Antibody Fv mutants against a cyanobacterial DUF4253 protein

The starting design was an antibody Fv modelled across helices, strands and loops of a DUF4253 domain-containing protein from Cyanophyceae. All structures and binding outcomes here were computed, and none was measured.

Target: MNYDEAILKIRELGTNGCNYDVSTDDVLAKLDEWSLKIKFEVLEVTQDSVTIHFQTLPKDTAKFAEEIYQFCPDTVDQHFGCFDEMIESFTEADEDIPEDVYQLIEGVDFSDENYGLILLERALKIDGHVQLWWD

Starting design: VH: QVQLQQSGAELVRPGTSVKVSCKASGYVYPYEKMEWIKQRPGQGLEWIGVIIIQLTLMNYNEKFRVKATLTADKSSSTAYMQLSSLTSDDSAVYFCARGSFNYWGQGTLVTVSA VL: DIVMTQAAPSVPVTPGESVSISCRSSKSLVDRKGNTWLFWFLQRPGQSPQVLIYRVSNRRSGVPDRFSGSGSGTAFTLRISRVEAEDVGVYYCMQQLRSPLTFGSGTRLEIK

Structure prediction before any mutation:
Amino acid sequence: MNYDEAILKIRELGTNGCNYDVSTDDVLAKLDEWSLKIKFEVLEVTQDSVTIHFQTLPKDTAKFAEEIYQFCPDTVDQHFGCFDEMIESFTEADEDIPEDVYQLIEGVDFSDENYGLILLERALKIDGHVQLWWD
Amino acid sequence: QVQLQQSGAELVRPGTSVKVSCKASGYVYPYEKMEWIKQRPGQGLEWIGVIIIQLTLMNYNEKFRVKATLTADKSSSTAYMQLSSLTSDDSAVYFCARGSFNYWGQGTLVTVSA
Amino acid sequence: DIVMTQAAPSVPVTPGESVSISCRSSKSLVDRKGNTWLFWFLQRPGQSPQVLIYRVSNRRSGVPDRFSGSGSGTAFTLRISRVEAEDVGVYYCMQQLRSPLTFGSGTRLEIK
């Protein structure tokens, strides 16, 4: 959906992350801030999520990933920070690693407690999709 | 709205295999997890495992590692679960769920009958 | 595996009254960052399960505020005040701290 449609839908649904003290106005303000410097498309809006495809990224992608994490902690805490068990299971099965998985995890130290933030940055660079979900 | 449509009920014989599908409609976040859950009649819920469709990255409950095989078709946003060497203990409703269990399929009844 | 225990298989209630449903885990559900990975689900008759509460006390959008969750570590409670007919079903707790994800055996809410 285009930006104006996304903003309208966010207002109609009252999209927020109240469990993290993120109000609807905070969501709208963040999208407005990004819209000034970043080209993106909103793919889906719910009462507690916004799914975005970033068509361009800021120069400092590590800093941008950290900004996303601070705004929506579940991008890491419930998602990319939970990949260690899945990778361990895959390795224990002794299966060839698919290309897409390899691009994401190559050289990643899963004992580093910040590995999830590294994966978020890589995912942004690979396809630019993120789901901001606060529940 | 994301909706999950599962394949229809299956009546199968012991020792055979069955494949249950779960198709997502609407947008599918590439790194989203698809969970599979078993519920035997009148009983509770068991987690079978999870797949990230876009990556074909899986994690299984060890209880089901031999019984269940999770696969996906990226182009159709469809997850599959194959159950092998079926016995009466495999008779159950099987659910798919995604979005941290926010969205559930309608369930697929598998009945294993001699 | 983390064992989730719901000691009561059913709880009777009169409409309009309050009820509490208990859940215990065999290990602490608190991660290194202080998050507690305990979830509550409702399965109404003939329906798929639905999530009610994330991480102990956080209601999913659209869940009435008469549902509340509490607890810490290994002991958790779901409280339903002013019970309505639509609240009938089986309530499950679940942990998502560690694979395999495990559910409690369920507690059926029955109207007297």

Numbering is sequential along each chain. Antibody residues are marked heavy or light, and unmarked residues belong to the target.

In CDR-H1, heavy Y29 and heavy Y31 lay around H79, while CDR-H2 covered the hydrophobic helix face of F83, M86, I87 and F90. CDR-H3 met W133, and basic light-chain residues paired with D74, D77 and E113. Each mutant was made from the best design so far, called the parent, and compared with it.

The first mutant was heavy Y29H + heavy Y103D + light K33L. Heavy Y29 had rested against H79, H129, V130 and Q131, heavy Y103 had grazed T46, and light K33 had bonded to Y69 and D77. The predicted outcome against the parent was a large loss. No reliable pose emerged, so the smaller ring and the missing lysine charge were only possible causes.

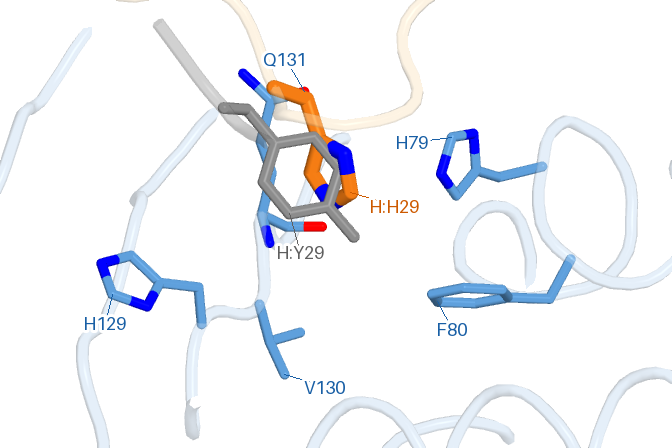
Heavy Y29H near H79, H129 and Q131, with the old side chain gray, the new one orange and target residues blue. Each close-up shows one of several predicted models, with close polar atoms joined by dashes; the text follows the consensus of the predictions, so the two can differ.

Heavy Q54K + heavy T56N + light Q96M changed peripheral residues: heavy Q54 had brushed D100, heavy T56 had brushed F90, and light Q96 had no regular partner. Relative to the parent, the modelled interaction was neither stronger nor weaker. The new side chains only skimmed the target, which probably explained the indifference, although the light R59 backbone gained a hydrogen bond to N19.

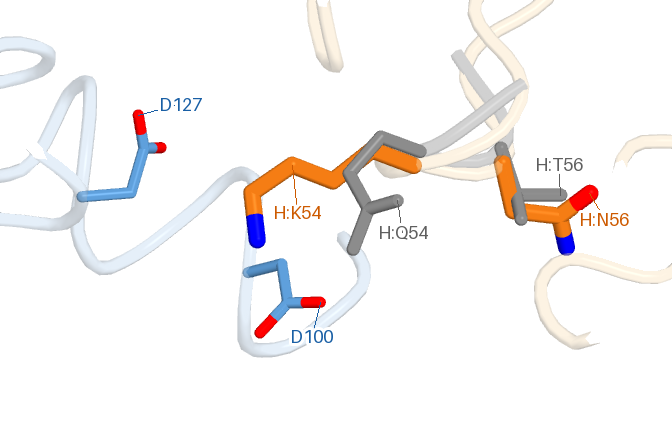
Heavy Q54K + heavy T56N with D100 and D127.

In heavy K33R + heavy T56S + light K33Y, the old heavy residues had made glancing contact, the lysine with Q78 and H79 and the threonine with F90. Light K33 had hydrogen-bonded to Y69 and formed a salt bridge with D77. Introducing these mutations gave looser predicted binding. Light Y33 leaned on D77 but could not pair with its charge, a plausible cost, while both heavy positions stayed marginal.

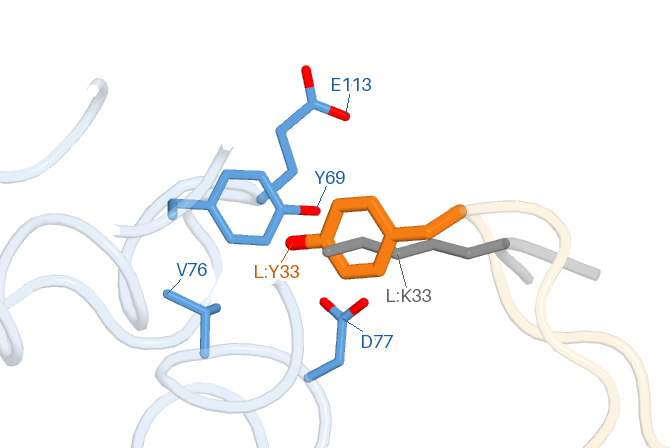
Light K33Y among Y69, D77 and E113.

Heavy T56F + light R32K replaced the threonine at the edge of F90 and an arginine paired with E113. Compared with the parent, the computed result was a wash. Heavy F56 scarcely reached F90 and P98, and light K32 held no lasting contact, suggesting that this salt bridge was dispensable.

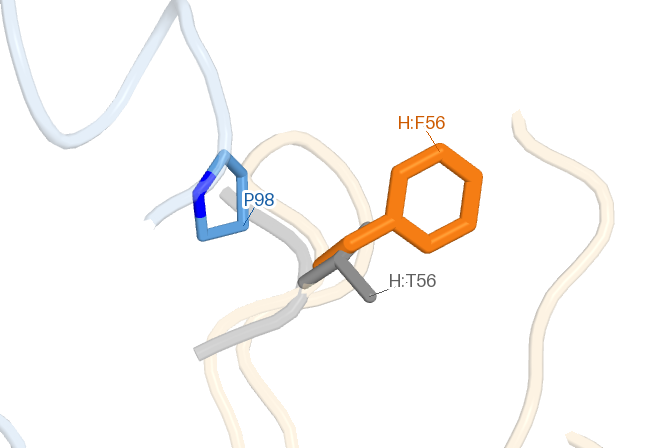
Heavy T56F beside P98.

Heavy K33L + light N58W altered a lysine that had grazed Q78 and H79 and an asparagine that had rested on N19. The predicted interaction was stronger, and this mutant became the parent. Light W58 lay against both N19 and Y20, and heavy L33 lightly met H79 and M86. The broad indole may have covered the loop better, and leucine may have suited the hydrophobic helix better than a charge, but neither was tested alone.

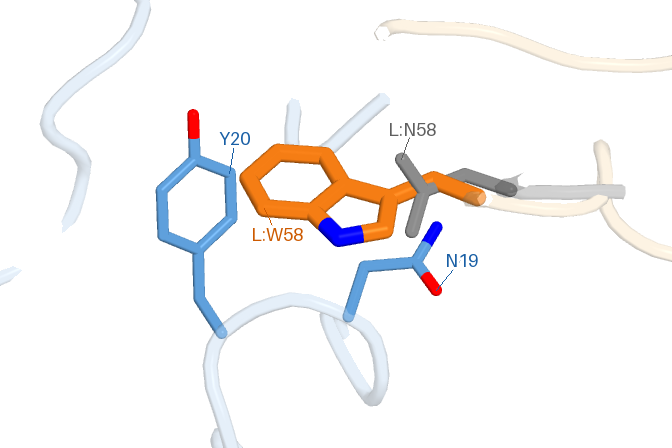
Light N58W with N19 and Y20.

Next came heavy E32L + light R55S + light S61G. Light R55 had made a hydrogen bond to Y20 and a salt bridge to D74. Heavy E32 had only skimmed H79 and Q131, as light S61 had Q47, D48 and D135. The mutations brought far looser predicted binding. The complex could not be placed with confidence, though removing the arginine that served Y20 and D74 was a reasonable suspect.

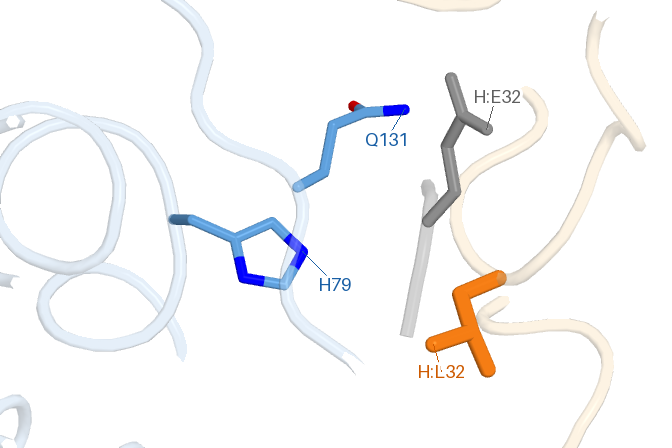
Heavy E32L, laid onto the parent's pose, near H79 and Q131.

Heavy G99K + heavy N102R lengthened CDR-H3 residues that had both just reached W133. The predicted outcome was a gain, and this mutant became the parent. Both side chains now lay against W133, with heavy K99 hydrogen-bonding to S49 and heavy R102 to the D135 backbone. Light Y54 and light S61 also gained hydrogen bonds to D135. Long basic side chains probably suited this site because their carbon stems could cover the indole while their tips reached polar partners.

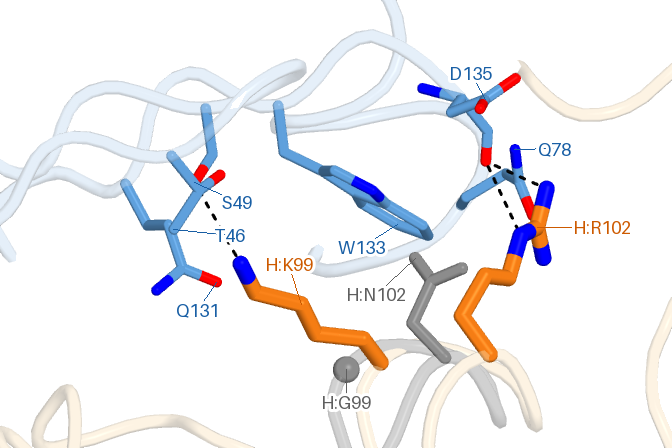
Heavy G99K + heavy N102R around S49, W133 and D135.

Heavy M58P + light R98Y replaced residues in faint contact with M86 and E85, respectively. Relative to the parent, the modelled interaction was weaker. Heavy P58 stayed near M86, light Y98 found no partner, and heavy L57 came off I87. CDR-H3 also traded hydrogen bonds for salt bridges. Proline may have distorted CDR-H2, or the loss of positive charge near E85 may have mattered.

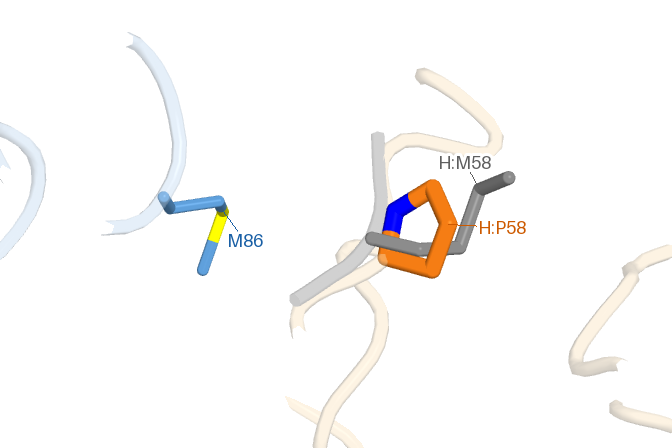
Heavy M58P next to M86.

In heavy I53P + light W37T + light R98K, the isoleucine had made no consistent contact, the tryptophan had lain on D77 and Q78, and the arginine had brushed E85. Together the mutations gave tighter predicted binding and were carried forward as the new parent. Light K98 formed a salt bridge with E85, heavy P53 and light T37 stayed clear of the target, and heavy L33 shifted from H79 to F83. The charge pair, a stiffer loop or the removal of bulk could each have helped.

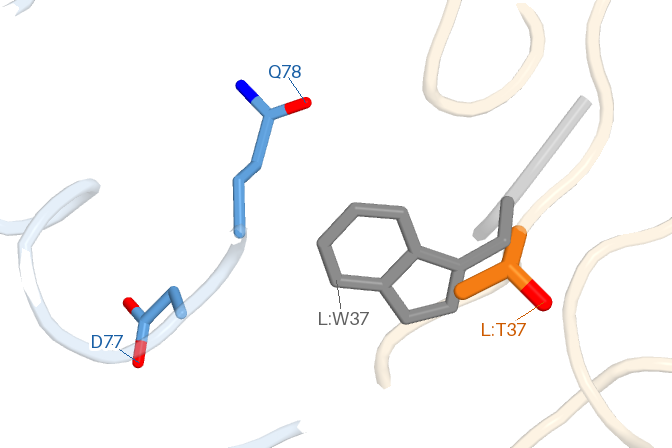
Light W37T with D77 and Q78.

Heavy Y29R + light R55K exchanged the tyrosine on H79, H129, V130 and Q131 and the arginine bonded to Y20 and D74. Against the parent, the computed outcome was a loss. Heavy R29 kept H79 and Q131 and bonded to the Q78 backbone but left H129 and V130. Light K55 switched to D77, and heavy Y31 lost its bond to D127. A flexible chain seemed a poor substitute for the ring, and keeping the charge at light 55 did not keep its partners.

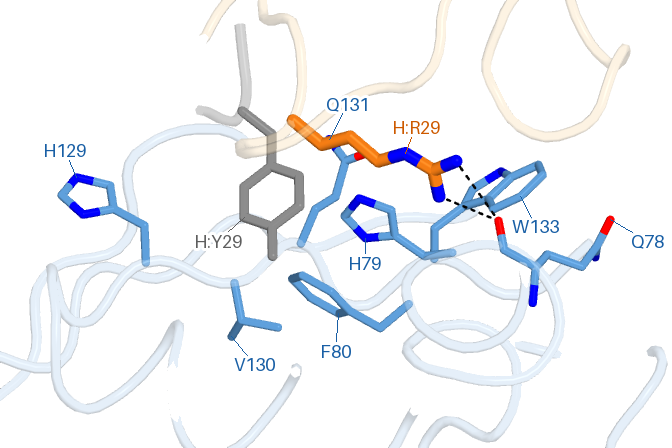
Heavy Y29R amid Q78, H79, H129 and Q131.

Heavy Y29D + heavy K99S replaced the same tyrosine, along with the lysine that met S49 and W133. The predicted interaction was weaker than the parent's. Heavy D29 only grazed H79 and Q131, heavy S99 hardly reached W133, and heavy Y31 again lost its bond to D127. Both replacements were probably too short and polar to cover these surfaces.

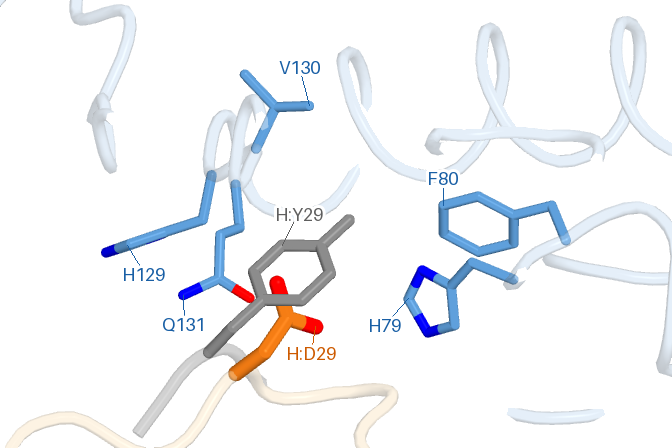
Heavy Y29D with H79, H129, V130 and Q131.

Heavy Q54R + light S61R changed a glutamine at the fringe of D100 and a serine hydrogen-bonded to D135. With these mutations, predicted binding held steady, and the parent was kept. Heavy R54 formed salt bridges with D100 and D127, while light R61 left D135 for N16 and D48. The new charge pairs may only have repaid the cost of shedding water and giving up the serine's bonds.

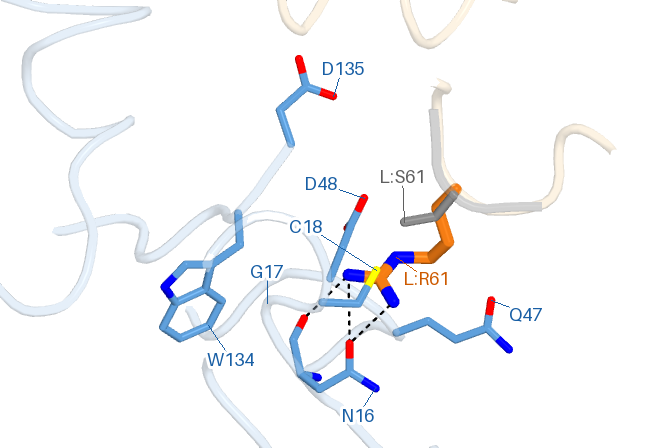
Light S61R near N16, D48 and D135.

Light W58D + light K98R replaced the tryptophan on N19 and Y20 and the lysine paired with E85. The modelled result against the parent was a loss. Light D58 made no stable contact, and light R98 merely brushed E85. This fitted a role for both the indole and the salt bridge, without separating them.

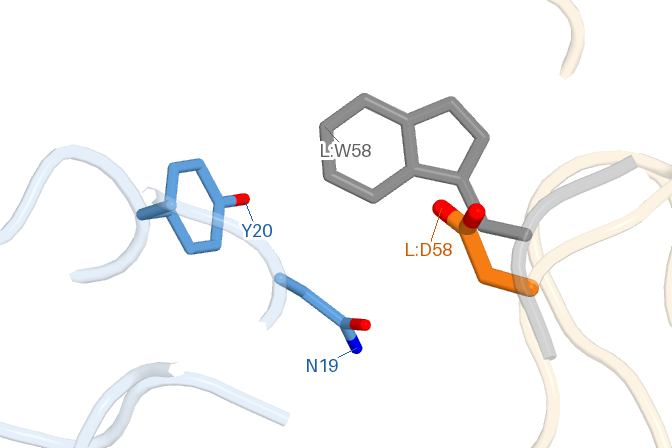
Light W58D beside N19 and Y20.

In heavy M58Y + light R55F + light S99N, the methionine had skimmed M86, the arginine had held Y20 and D74, and the serine backbone had bonded to E85. Relative to the parent, the predicted interaction was weaker. Heavy Y58 settled on F90 and light N99 kept the backbone bond, but light F55 rested on Q78, away from Y20 and D74. The added packing apparently could not replace the arginine's polar contacts.

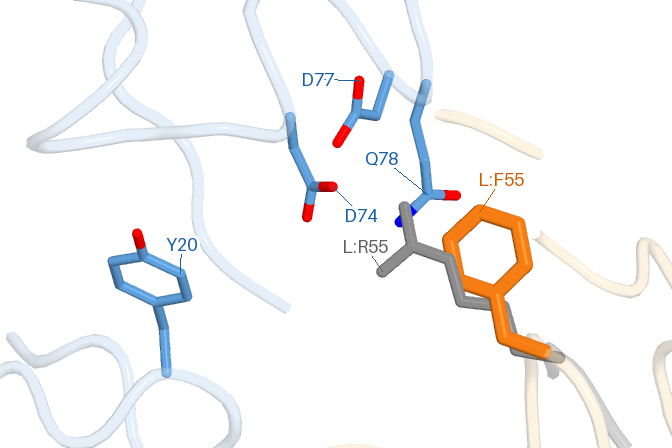
Light R55F among Y20, D74, D77 and Q78.

Heavy Y31S + light R59N changed a tyrosine that had nestled among F80, L104, A123 and D127, hydrogen-bonding to D127, and an arginine whose backbone bonded to N19. The mutations produced far looser predicted binding. Both backbone bonds survived, that of heavy S31 to H79 and that of light N59 to N19. The serine touched F80 and F83 but fell short of L104, A123 and D127, so the vacated pocket was the likeliest cause.

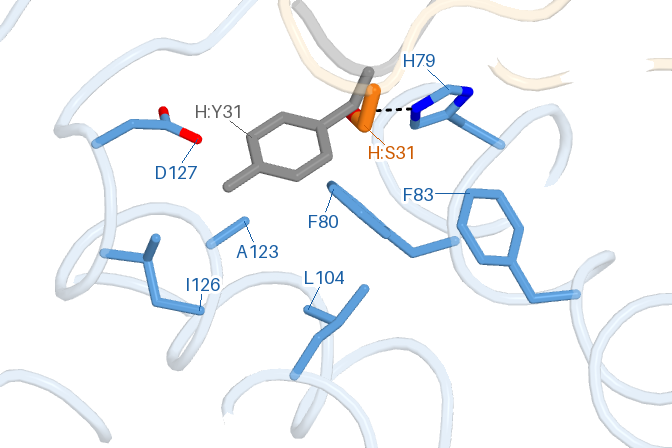
Heavy Y31S with H79, F80, L104, A123 and D127.

The best design overall carried heavy K33L + heavy I53P + heavy G99K + heavy N102R + light W37T + light N58W + light R98K, and was predicted to bind far better than the starting design.

Final design: VH: QVQLQQSGAELVRPGTSVKVSCKASGYVYPYELMEWIKQRPGQGLEWIGVIIPQLTLMNYNEKFRVKATLTADKSSSTAYMQLSSLTSDDSAVYFCARKSFRYWGQGTLVTVSA VL: DIVMTQAAPSVPVTPGESVSISCRSSKSLVDRKGNTTLFWFLQRPGQSPQVLIYRVSWRRSGVPDRFSGSGSGTAFTLRISRVEAEDVGVYYCMQQLKSPLTFGSGTRLEIK

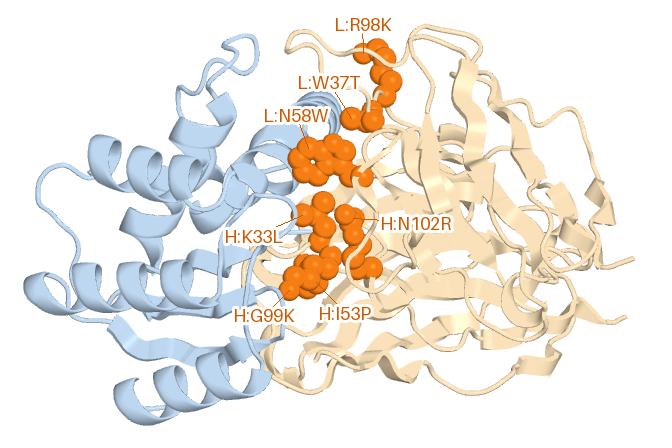
The final complex, with the target pale blue, the antibody pale orange and side chains that differ from the start as orange spheres.

Because every mutant combined mutations, preferences at single positions remained inferences. The predictions favored tyrosine at heavy 29, against H79 and the H129 to Q131 strand, and at heavy 31, among F80, L104, A123 and D127. Aliphatic side chains at heavy 33, heavy 52 and heavy 57 covered the F83 to F90 helix, and long basic ones at heavy 99 and heavy 102 suited W133 and its polar neighbours. The favored light chain offered arginine at light 55 to Y20 and D74, tryptophan at light 58 to N19 and Y20, and lysine at light 98 to E85. It also kept light K33, which ended up against E113.

The predictions disfavored shrinking or charging those CDR-H1 tyrosines, replacing light R55 even with lysine, uncharged residues at light 33, aspartate at light 58 and possibly proline at heavy 58. Extra charge or bulk at the rim, at heavy 54 and heavy 56, brought no predicted benefit.